User: A glutamate on one strand of my target, a SnoaL-like domain-containing protein from Alcaligenaceae, faces two arginines of an antibody Fv. What surrounds it?

Target: MEHHLDADMPAIHTICKDLAVRTACLVDQQNYEALVQLFTPDASLVRPGGEPLVGRAQILASYQSKPKERLTRHFVTNSVVYEADLHSARMTSYVLLWSAAADSPLEAFGRKADARQVAGQFDDYLVRTEEGWRIAQRSASFQMYRE

Starting Fv: VH: QVQLQESGPGLVAPSQSLSITCTVSGFSLFFFNINWVRQPPGKGLEWLGMIGKNGGANYNSALKSRLSISKDNSKSQVFLKMNSLHTDDTARYYCARERLNGLKYWGQGTTVTVSS VL: DIVLTQSPASLSASVGETVTITCRASGNVYNRLAWYQQKQGKSPQLLVYYTDRLADGVPSRFSGSGSGTQYSLKINSLQPDDFGSYYCQHLFSPYTFGGGTKLEIK

This is the structural model for those sequences.
């Protein structure tokens, strides 16, 4: 009887959704060393409008090249694991992006954000490794914006 | 439960266009990519292209100029169109759905013969 | 586009033998490689995905391995029902298939 398979699926969904949130937090903290550890060593990442990045070294270098003077908040919502087994999963997430220049004055409600706000999406393929679940593929895209 | 079924013209003349419909059931096209694959008689499998869940299409580079893939999510249908047919386009045409980085679900395929 | 070269193109083996089919990619496919079995007149059937993950219902005598540009499908204890054609395919867009391997049972 494969009873533990039924019990394992809710946990897998929770772990996968947590990974997406953790990547967003680490990007906003500019902790790119920790960020790449949430990906598999040979993972691929496509950032919006960019060419594929393959492997932790390329992913790390790409994030490290971002201006440190740009602050971001990535709000990950509507994460749906729509296909999974004990060893892999597919997930989509919506992402709302706020950003601001770090040298903008800090006012009563914080820094004035950039006029452009973007809603985007993550398309993730996640795999179970000996060290836990990791992102093996991510495609990030912009869906719409407002000003 | 997951099913795909191809419907095509059977016989088509050279230089004309081919249209094949893949009708799916048991899943939503809003979440899944659909691939097109063909197999000439006695030969191997050739990937033609796919249409993504978001509506974007990707094609075999050698055939891109002649191919168009589109879909209608509300009708659960995916459409393959190929222009300027040659006799070499004679093949069995399949639609297939990916599951977790493999083409798990296939239709039975439909044979298209390009002949005068 | 990445080219997959399968070896051998054809193979004969006896029931109970172990066979290995190889798939070499012209560029790194980053473990996004699948294997299919196709019986005469039938649609392909997925055996292995993401290099070494068995599809549901596939017997454990099938196994996949590899990384980078070199991948293999191994069939232990060959059964009469295992004859047919085998294809590798990478899923590092645009996708391509290998040329196939015809496995005949002696």
């Amino acid at each position: 009887m494969e009873h533990h398979l039924d019990a394992d699926m809710p946990a897998i969904h929770t772990i996968c959704k947590d990974l997406a949130v953790r990547t967003a937090c680490l990007v906003d903290q500019q902790n790119y060393e920790a960020l790449v550890q949430l990906f598999t060593p040979d993972a691929s990442l496509v950032r919006p409008g960019g060419e594929p990045l393959v492997g932790r070294a390329q992913i790390l270098a790409s994030y490290q090249s971002k201006p440190k003077e740009r602050l971001t908040r990535h709000f990950v919502t509507n994460s749906v694991v729509y296909e999974a087994d004990l060893h892999s999963a597919r997930m989509t997430s919506y992402v709302l992006l706020w950003s601001a220049a770090a040298d903008s004055p800090l006012e009563a409600f914080g820094r004035k954000a950039d006029a452009r706000q973007v809603a985007g999406q993550f398309d993730d393929y996640l795999v179970r490794t000996e060290e836990g679940w990791r992102i093996a593929q991510r495609s990030a895209s912009f869906q719409m914006y407002r000003e | 439960q997951v099913q795909l079924q191809e419907s095509g013209p059977g016989l088509v003349a050279p230089s004309q266009s081919l249209s094949i419909t893949c009708t799916v059931s048991g899943f939503s096209l809003f979440f899944f990519n659909i691939n097109w694959v063909r197999q000439p008689p006695g030969k191997g499998l050739e990937w033609l292209g796919m249409i993504g869940k978001n509506g974007g299409a990707n094609y075999n580079s050698a055939l891109k100029s002649r191919l168009s893939i589109s879909k209608d999510n509300s009708k659960s249908q995916v459409f393959l169109k190929m222009n300027s047919l040659h006799t070499d386009d004679t093949a069995r045409y399949y639609c297939a759905r990916e599951r977790l980085n493999g083409l798990k679900y296939w239709g039975q395929g439909t044979t298209v013969t390009v002949s005068s | 586009d990445i080219v997959l070269t399968q070896s051998p193109a054809s193979l004969s083996a006896s029931v109970g033998e172990t066979v290995t089919i190889t798939c070499r990619a012209s560029g790194n496919v980053y473990n996004r490689l699948a294997w299919y079995q196709q019986k005469q007149g039938k649609s392909p059937q997925l055996l292995v995905y993401y290099t070494d993950r068995l599809a549901d219902g596939v017997p454990s005598r099938f196994s996949g391995s590899g990384s980078g540009t070199q991948y293999s499908l191994k069939i232990n204890s060959l059964q009469p029902d295992d004859f047919g054609s085998y294809y590798c395919q990478h899923l590092f867009s645009p996708y391509t298939f290998g040329g196939g391997t015809k496995l005949e049972i002696k």

Expert: That is Glu83. Every structure and outcome here is a computed prediction rather than a measurement. Heavy and light chain residues carry H: and L:, target residues have no prefix, and numbering is sequential along each chain.

In CDR-H3, the third heavy chain binding loop, H:Arg97 and H:Arg99 form salt bridges with Glu83, while H:Leu100 and H:Asn101 rest against Tyr125. CDR-H1 covers Tyr82, and the light chain reaches Val54, Asp85, His87 and Val127.

User: What does H:p.Leu100Tyr do in CDR-H3?

Expert: This candidate scores far below the starting design, which remains the baseline. Leucine nestles among Glu83, Ala84, Asp85, Ser88, Ala89 and Tyr125, with its backbone hydrogen-bonded to Glu83. The tyrosine version cannot be placed reliably, so its contacts are unknown. A rigid ring may fit this spot poorly.

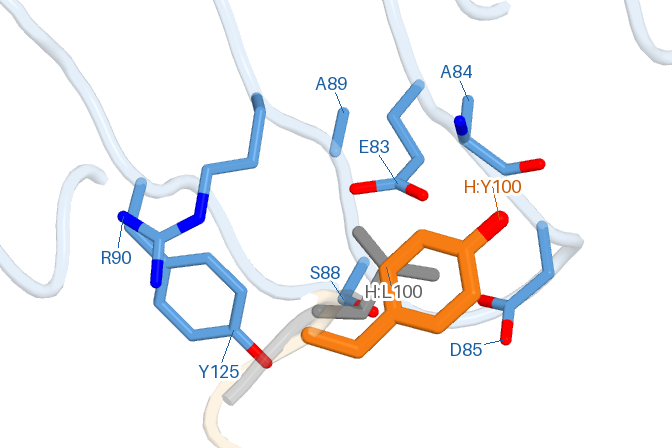
H:p.Leu100Tyr is overlaid on the earlier pose, with the old side chain gray, the new one orange, and target residues including Glu83, Ala89 and Tyr125 blue. Throughout, dashed lines are the polar contacts of just the one model drawn; a bond that most other predictions lack is treated as absent in the text.

User: How about L:p.Tyr30Arg in CDR-L1 with L:p.Arg53Ala in CDR-L2?

Expert: Together they are predicted to destabilize the complex, and neither is kept. L:Arg30 retains tyrosine's contact with Val54 and adds Asp42. L:Ala53 only grazes His87, where arginine lies against the residue and bonds to its backbone. Meanwhile, H:Asn101 switches its hydrogen bond from Arg90 to Tyr125, and the H:Leu100 backbone picks up Arg90. Uncovering His87 may be costly, but the two mutations cannot be judged separately.

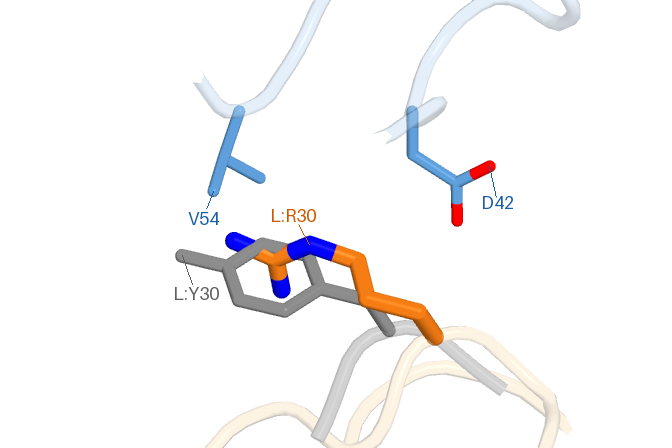
L:p.Tyr30Arg is shown beside Asp42 and Val54.

User: And H:p.Asn101Met in CDR-H3?

Expert: It scores above the baseline and takes its place. Methionine stays against Tyr125 but gives up asparagine's hydrogen bond to Arg90, and L:Arg32 loses touch with Gln137. A flexible, nonpolar side chain plausibly suits the Tyr125 ring well enough to outweigh those losses.

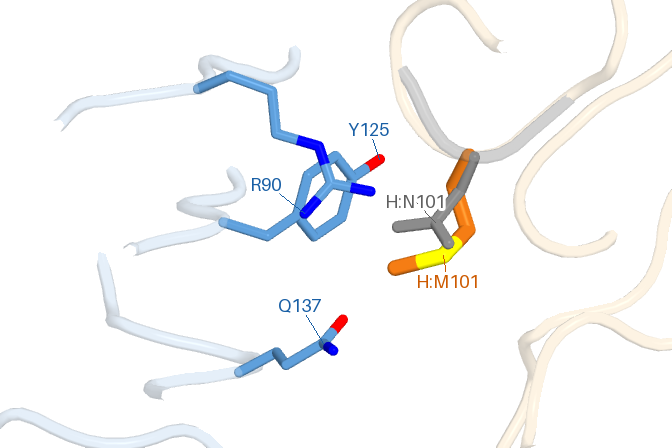
H:p.Asn101Met appears with Arg90, Tyr125 and Gln137.

User: What happens with L:p.Arg53His in CDR-L2?

Expert: The mutation is predicted to stabilize the complex and is carried forward. Histidine still leans on His87, though without arginine's hydrogen bond to its backbone. The H:Leu100 backbone also trades a bond to Tyr125 for one to Arg90. Covering His87 with a compact ring may matter more than bonding to it.

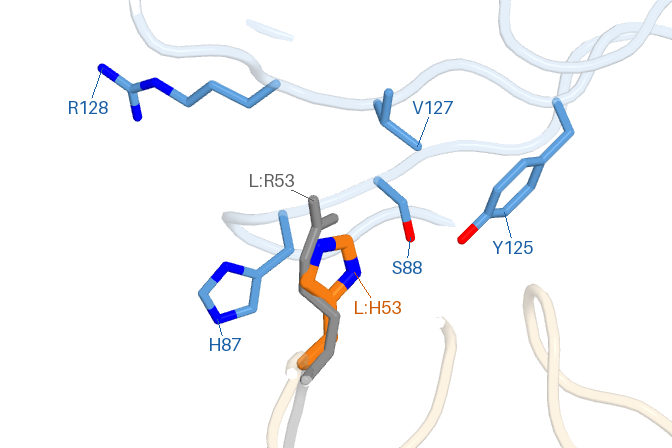
L:p.Arg53His is drawn with His87, Ser88, Tyr125 and Val127.

User: Suppose H:p.Leu100Ile is paired with L:p.Tyr30Arg?

Expert: That candidate falls far below the baseline and is dropped. No dependable arrangement emerges to compare with leucine's contacts around Glu83 and Tyr125, or those of L:Tyr30 with Asp42 and Val54. Isoleucine branches closer to the backbone and might distort the loop, though either mutation could be responsible.

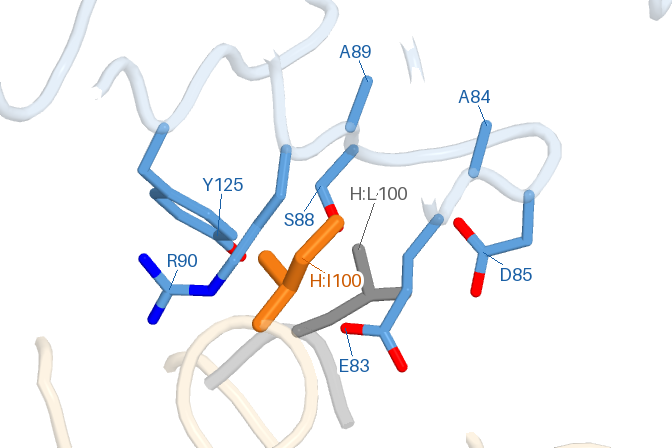
H:p.Leu100Ile is superimposed on the earlier pose near Glu83, Arg90 and Tyr125.

User: What about H:p.Lys53Asn in CDR-H2 with H:p.Leu103Val in CDR-H3?

Expert: The pair scores above the baseline, so both mutations join it. Lysine's salt bridge and packing with Asp123, and its hydrogen bond to Tyr82, give way to a hydrogen bond from asparagine to Asp123. H:Arg99 also loses its bond to the Ala84 backbone. Neither H:Leu103 nor H:Val103 touches the target consistently. A short polar partner may suit Asp123, or valine may help indirectly; the credit cannot be divided.

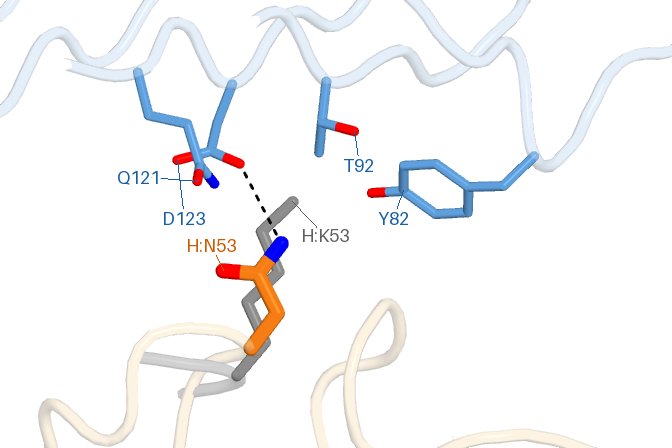
H:p.Lys53Asn is shown among Tyr82, Thr92, Gln121 and Asp123.

User: How does H:p.Leu100Tyr fare on this baseline?

Expert: It is predicted to destabilize the complex greatly, so leucine stays. Tyrosine lies against Tyr125 and Ala136, lacking leucine's backbone bonds to Glu83 and Arg90 and its packing with Glu83, Asp85 and Ala89. The salt bridge from H:Glu98 to Arg90 and the bond from L:Tyr49 to Asp85 disappear, while L:Tyr50 leaves Tyr125 and bonds to Asp42. The ring seems to shift the wider interface.

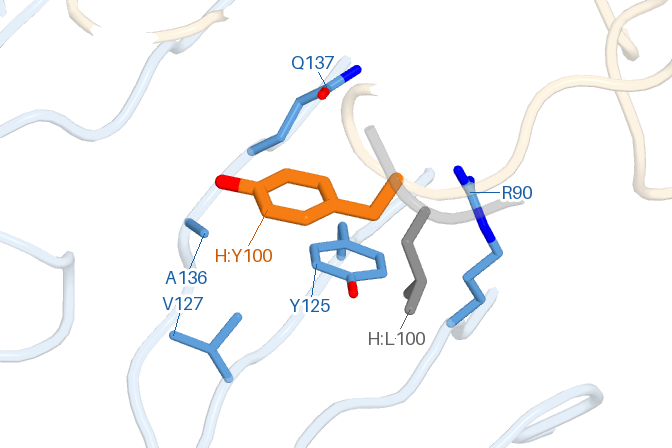
H:p.Leu100Tyr appears near Arg90, Tyr125 and Ala136, with the old binder overlaid on the new pose.

User: What does H:p.Tyr105Arg do at the end of CDR-H3?

Expert: It scores far below the baseline and is discarded. Neither side chain makes lasting contact with the target, yet H:Arg97 loses its salt bridge to Glu83, and the H:Leu100 backbone loses its bond to Arg90. Tyrosine probably supports the loop shape that presents those residues.

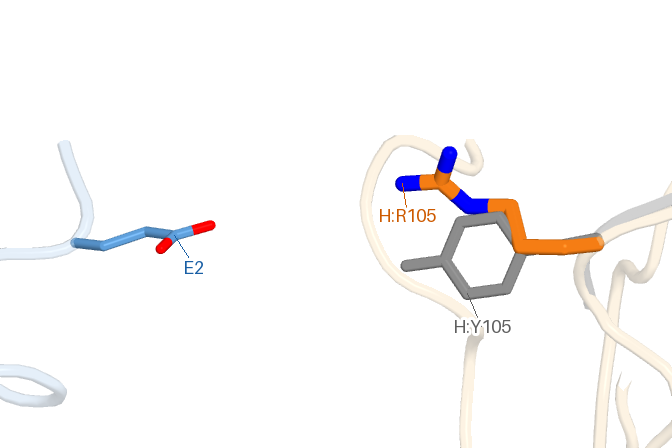
H:p.Tyr105Arg is drawn with the target's Glu2.

User: And H:p.Leu100Phe together with L:p.Tyr30Gln?

Expert: A large destabilization is predicted, leaving the baseline unchanged. Phenylalanine keeps leucine's backbone bonds and packing partners, adding Ala84 and Ser88. Glutamine keeps the Val54 contact and adds Asp42. These contacts do not explain the result. It matches the other replacements of H:Leu100, although the light chain mutation may contribute.

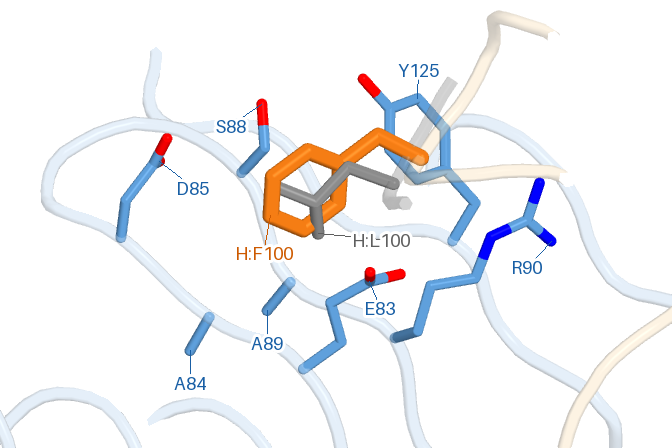
H:p.Leu100Phe is shown with Glu83, Ala84, Ser88, Arg90 and Tyr125.

User: What if H:p.Tyr105Glu comes with L:p.Phe92Val in CDR-L3?

Expert: The candidate scores far below the baseline and is set aside. The smaller L:Val92 loses phenylalanine's contact with Val54. H:Glu105, like tyrosine, has no steady target partner, but the links from H:Arg97 to Glu83 and H:Leu100 to Arg90 vanish again. Seeing this with either charge suggests that the missing tyrosine matters, though its share of the drop is uncertain.

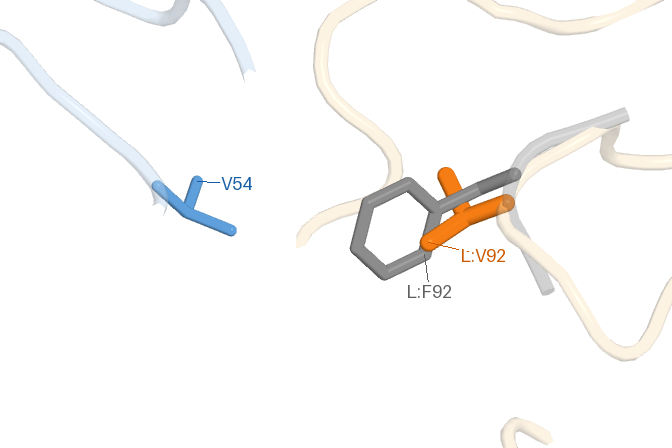
L:p.Phe92Val appears beside Val54.

User: How does H:p.Phe32Tyr in CDR-H1 compare?

Expert: It scores about level with the baseline, which keeps phenylalanine. Both rings sit against Tyr82 and Glu83, and tyrosine adds a hydrogen bond to the Tyr82 backbone. That bond may only repay the cost of taking the hydroxyl out of water.

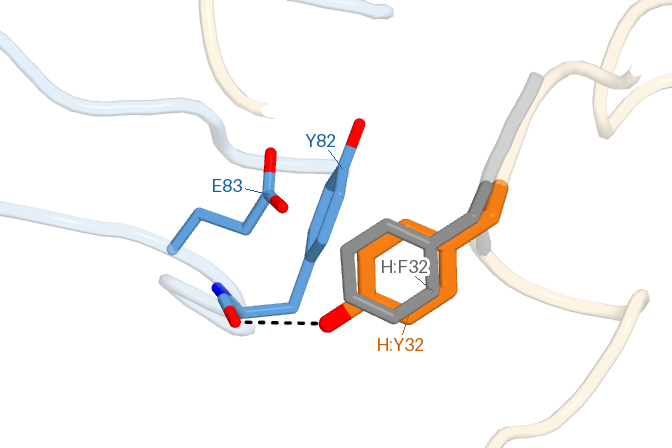
H:p.Phe32Tyr is drawn next to Tyr82 and Glu83.

User: What about H:p.Leu100Trp?

Expert: Tryptophan is predicted to destabilize the complex severely and is not adopted. It touches Tyr125 and Val127 but loses leucine's contacts with Glu83, Asp85, Ala89 and Arg90. L:Tyr50 comes off Tyr125 and Val127, and L:Tyr49 releases Asp85. New links from H:Arg99 to Asp85, L:Tyr50 to Asp42 and L:Phe92 to Pro52 do not compensate. The double ring appears too large for leucine's niche.

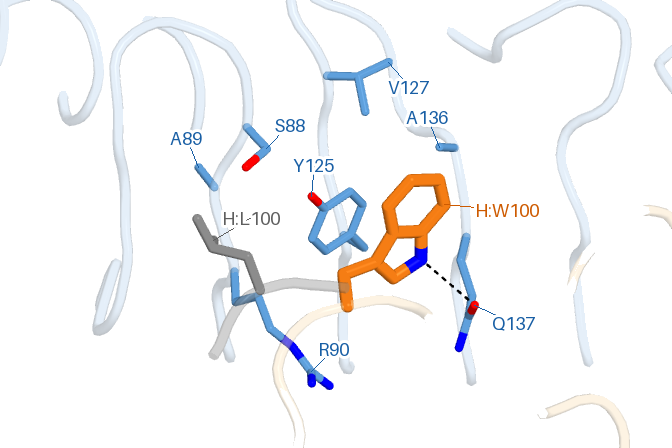
H:p.Leu100Trp is shown with Ala89, Arg90, Tyr125 and Val127.

User: And its neighbor, with H:p.Met101Trp?

Expert: This scores far below the baseline, so methionine remains. Tryptophan keeps the Tyr125 contact and reaches Gln137. H:Leu100 gains contact with Ser88 but loses its backbone bond to Arg90, and L:Tyr50 parts from Tyr125. The added bulk may crowd its neighbors, so being nonpolar is apparently not enough.

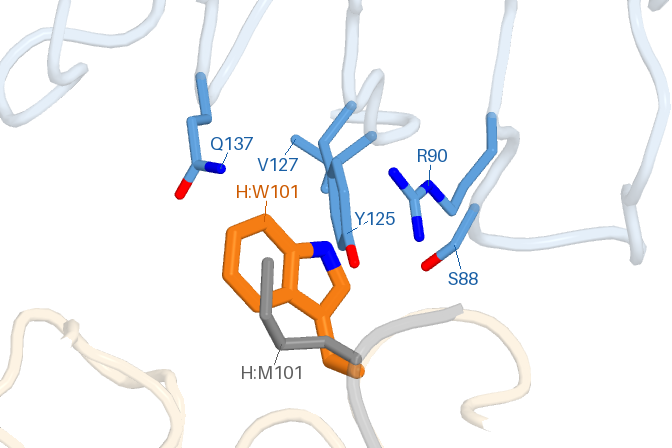
H:p.Met101Trp appears among Arg90, Tyr125 and Gln137.

User: What comes of H:p.Phe31Val with L:p.Asn31Gln, in each chain's first loop?

Expert: They are predicted to destabilize the complex, and both are left out. Phenylalanine spans Val80 and Tyr82, whereas valine reaches only Tyr82. L:Asn31 and L:Gln31 each merely brush Asp42. Reduced hydrophobic coverage is the likelier cause, though neither mutation is tested alone.

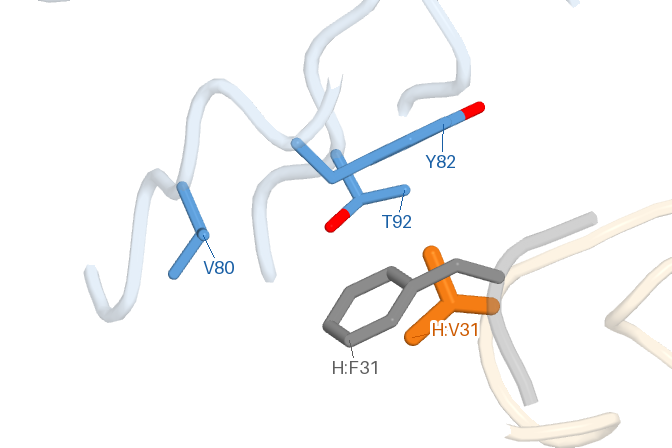
H:p.Phe31Val is drawn with Val80, Tyr82 and Thr92.

User: How about H:p.Tyr105Asp with the framework mutation L:p.Tyr49Gly?

Expert: The pair scores far below the baseline and is not retained. Glycine removes the hydrogen bond from L:Tyr49 to Asp85. H:Asp105 has no more direct contact than tyrosine, yet H:Arg97 again loses Glu83 and H:Leu100 loses Arg90. This fits a supporting role for H:Tyr105, with the missing Asp85 bond possibly adding to the cost.

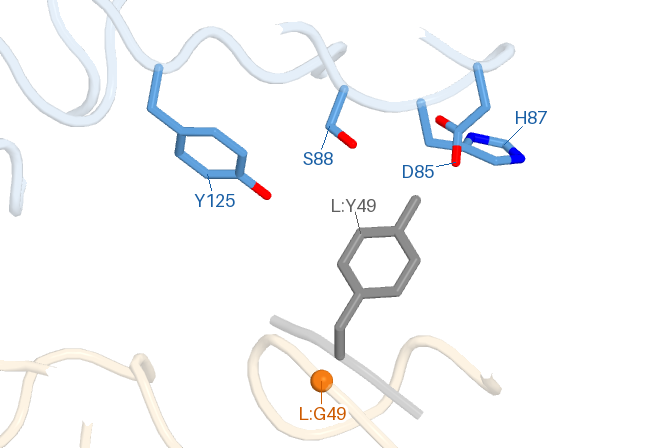
L:p.Tyr49Gly is shown near Asp85, His87, Ser88 and Tyr125.

User: Which design is best overall?

Expert: It carries H:p.Lys53Asn, H:p.Asn101Met, H:p.Leu103Val and L:p.Arg53His. It scores far above the start, and its interface is predicted with confidence.

Final Fv: VH: QVQLQESGPGLVAPSQSLSITCTVSGFSLFFFNINWVRQPPGKGLEWLGMIGNNGGANYNSALKSRLSISKDNSKSQVFLKMNSLHTDDTARYYCARERLMGVKYWGQGTTVTVSS VL: DIVLTQSPASLSASVGETVTITCRASGNVYNRLAWYQQKQGKSPQLLVYYTDHLADGVPSRFSGSGSGTQYSLKINSLQPDDFGSYYCQHLFSPYTFGGGTKLEIK

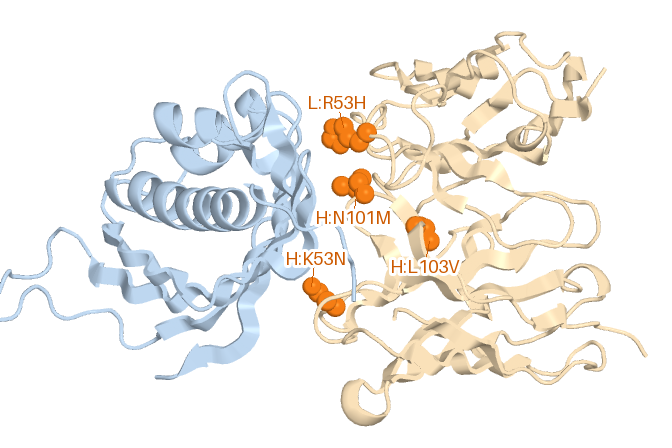
The whole final complex shows the target in pale blue, the binder in pale orange, and side chains that differ from the start as orange spheres.

User: So what does this target want from a binder?

Expert: The predictions favor a CDR-H3 that matches the site's charges and shape: H:Arg97 and H:Arg99 at Glu83, H:Glu98 at Arg90, and H:Leu100 tucked against Ala89 and Tyr125 with its backbone bonded to Glu83 and Arg90. Flexible, nonpolar H:Met101 suits Tyr125, while H:Tyr105 seems to brace the loop.

Around that core, they favor rings: H:Phe31 over Val80 and Tyr82, phenylalanine or tyrosine at H:32, L:His53 against His87, L:Tyr50 on Tyr125 and Val127, and L:Tyr30 and L:Phe92 at Val54. Hydrogen bonds run from H:Asn53 to Asp123, L:Tyr49 to Asp85, and L:Arg32 to Ser44 and Ala136. Several of these preferences rest only on modelled contacts or paired mutations.

The predictions argue against aromatic bulk at H:100, probably isoleucine there too, tryptophan at H:101, and charged residues at H:105. They favor preserving the fit of CDR-H3 over simply adding contacts.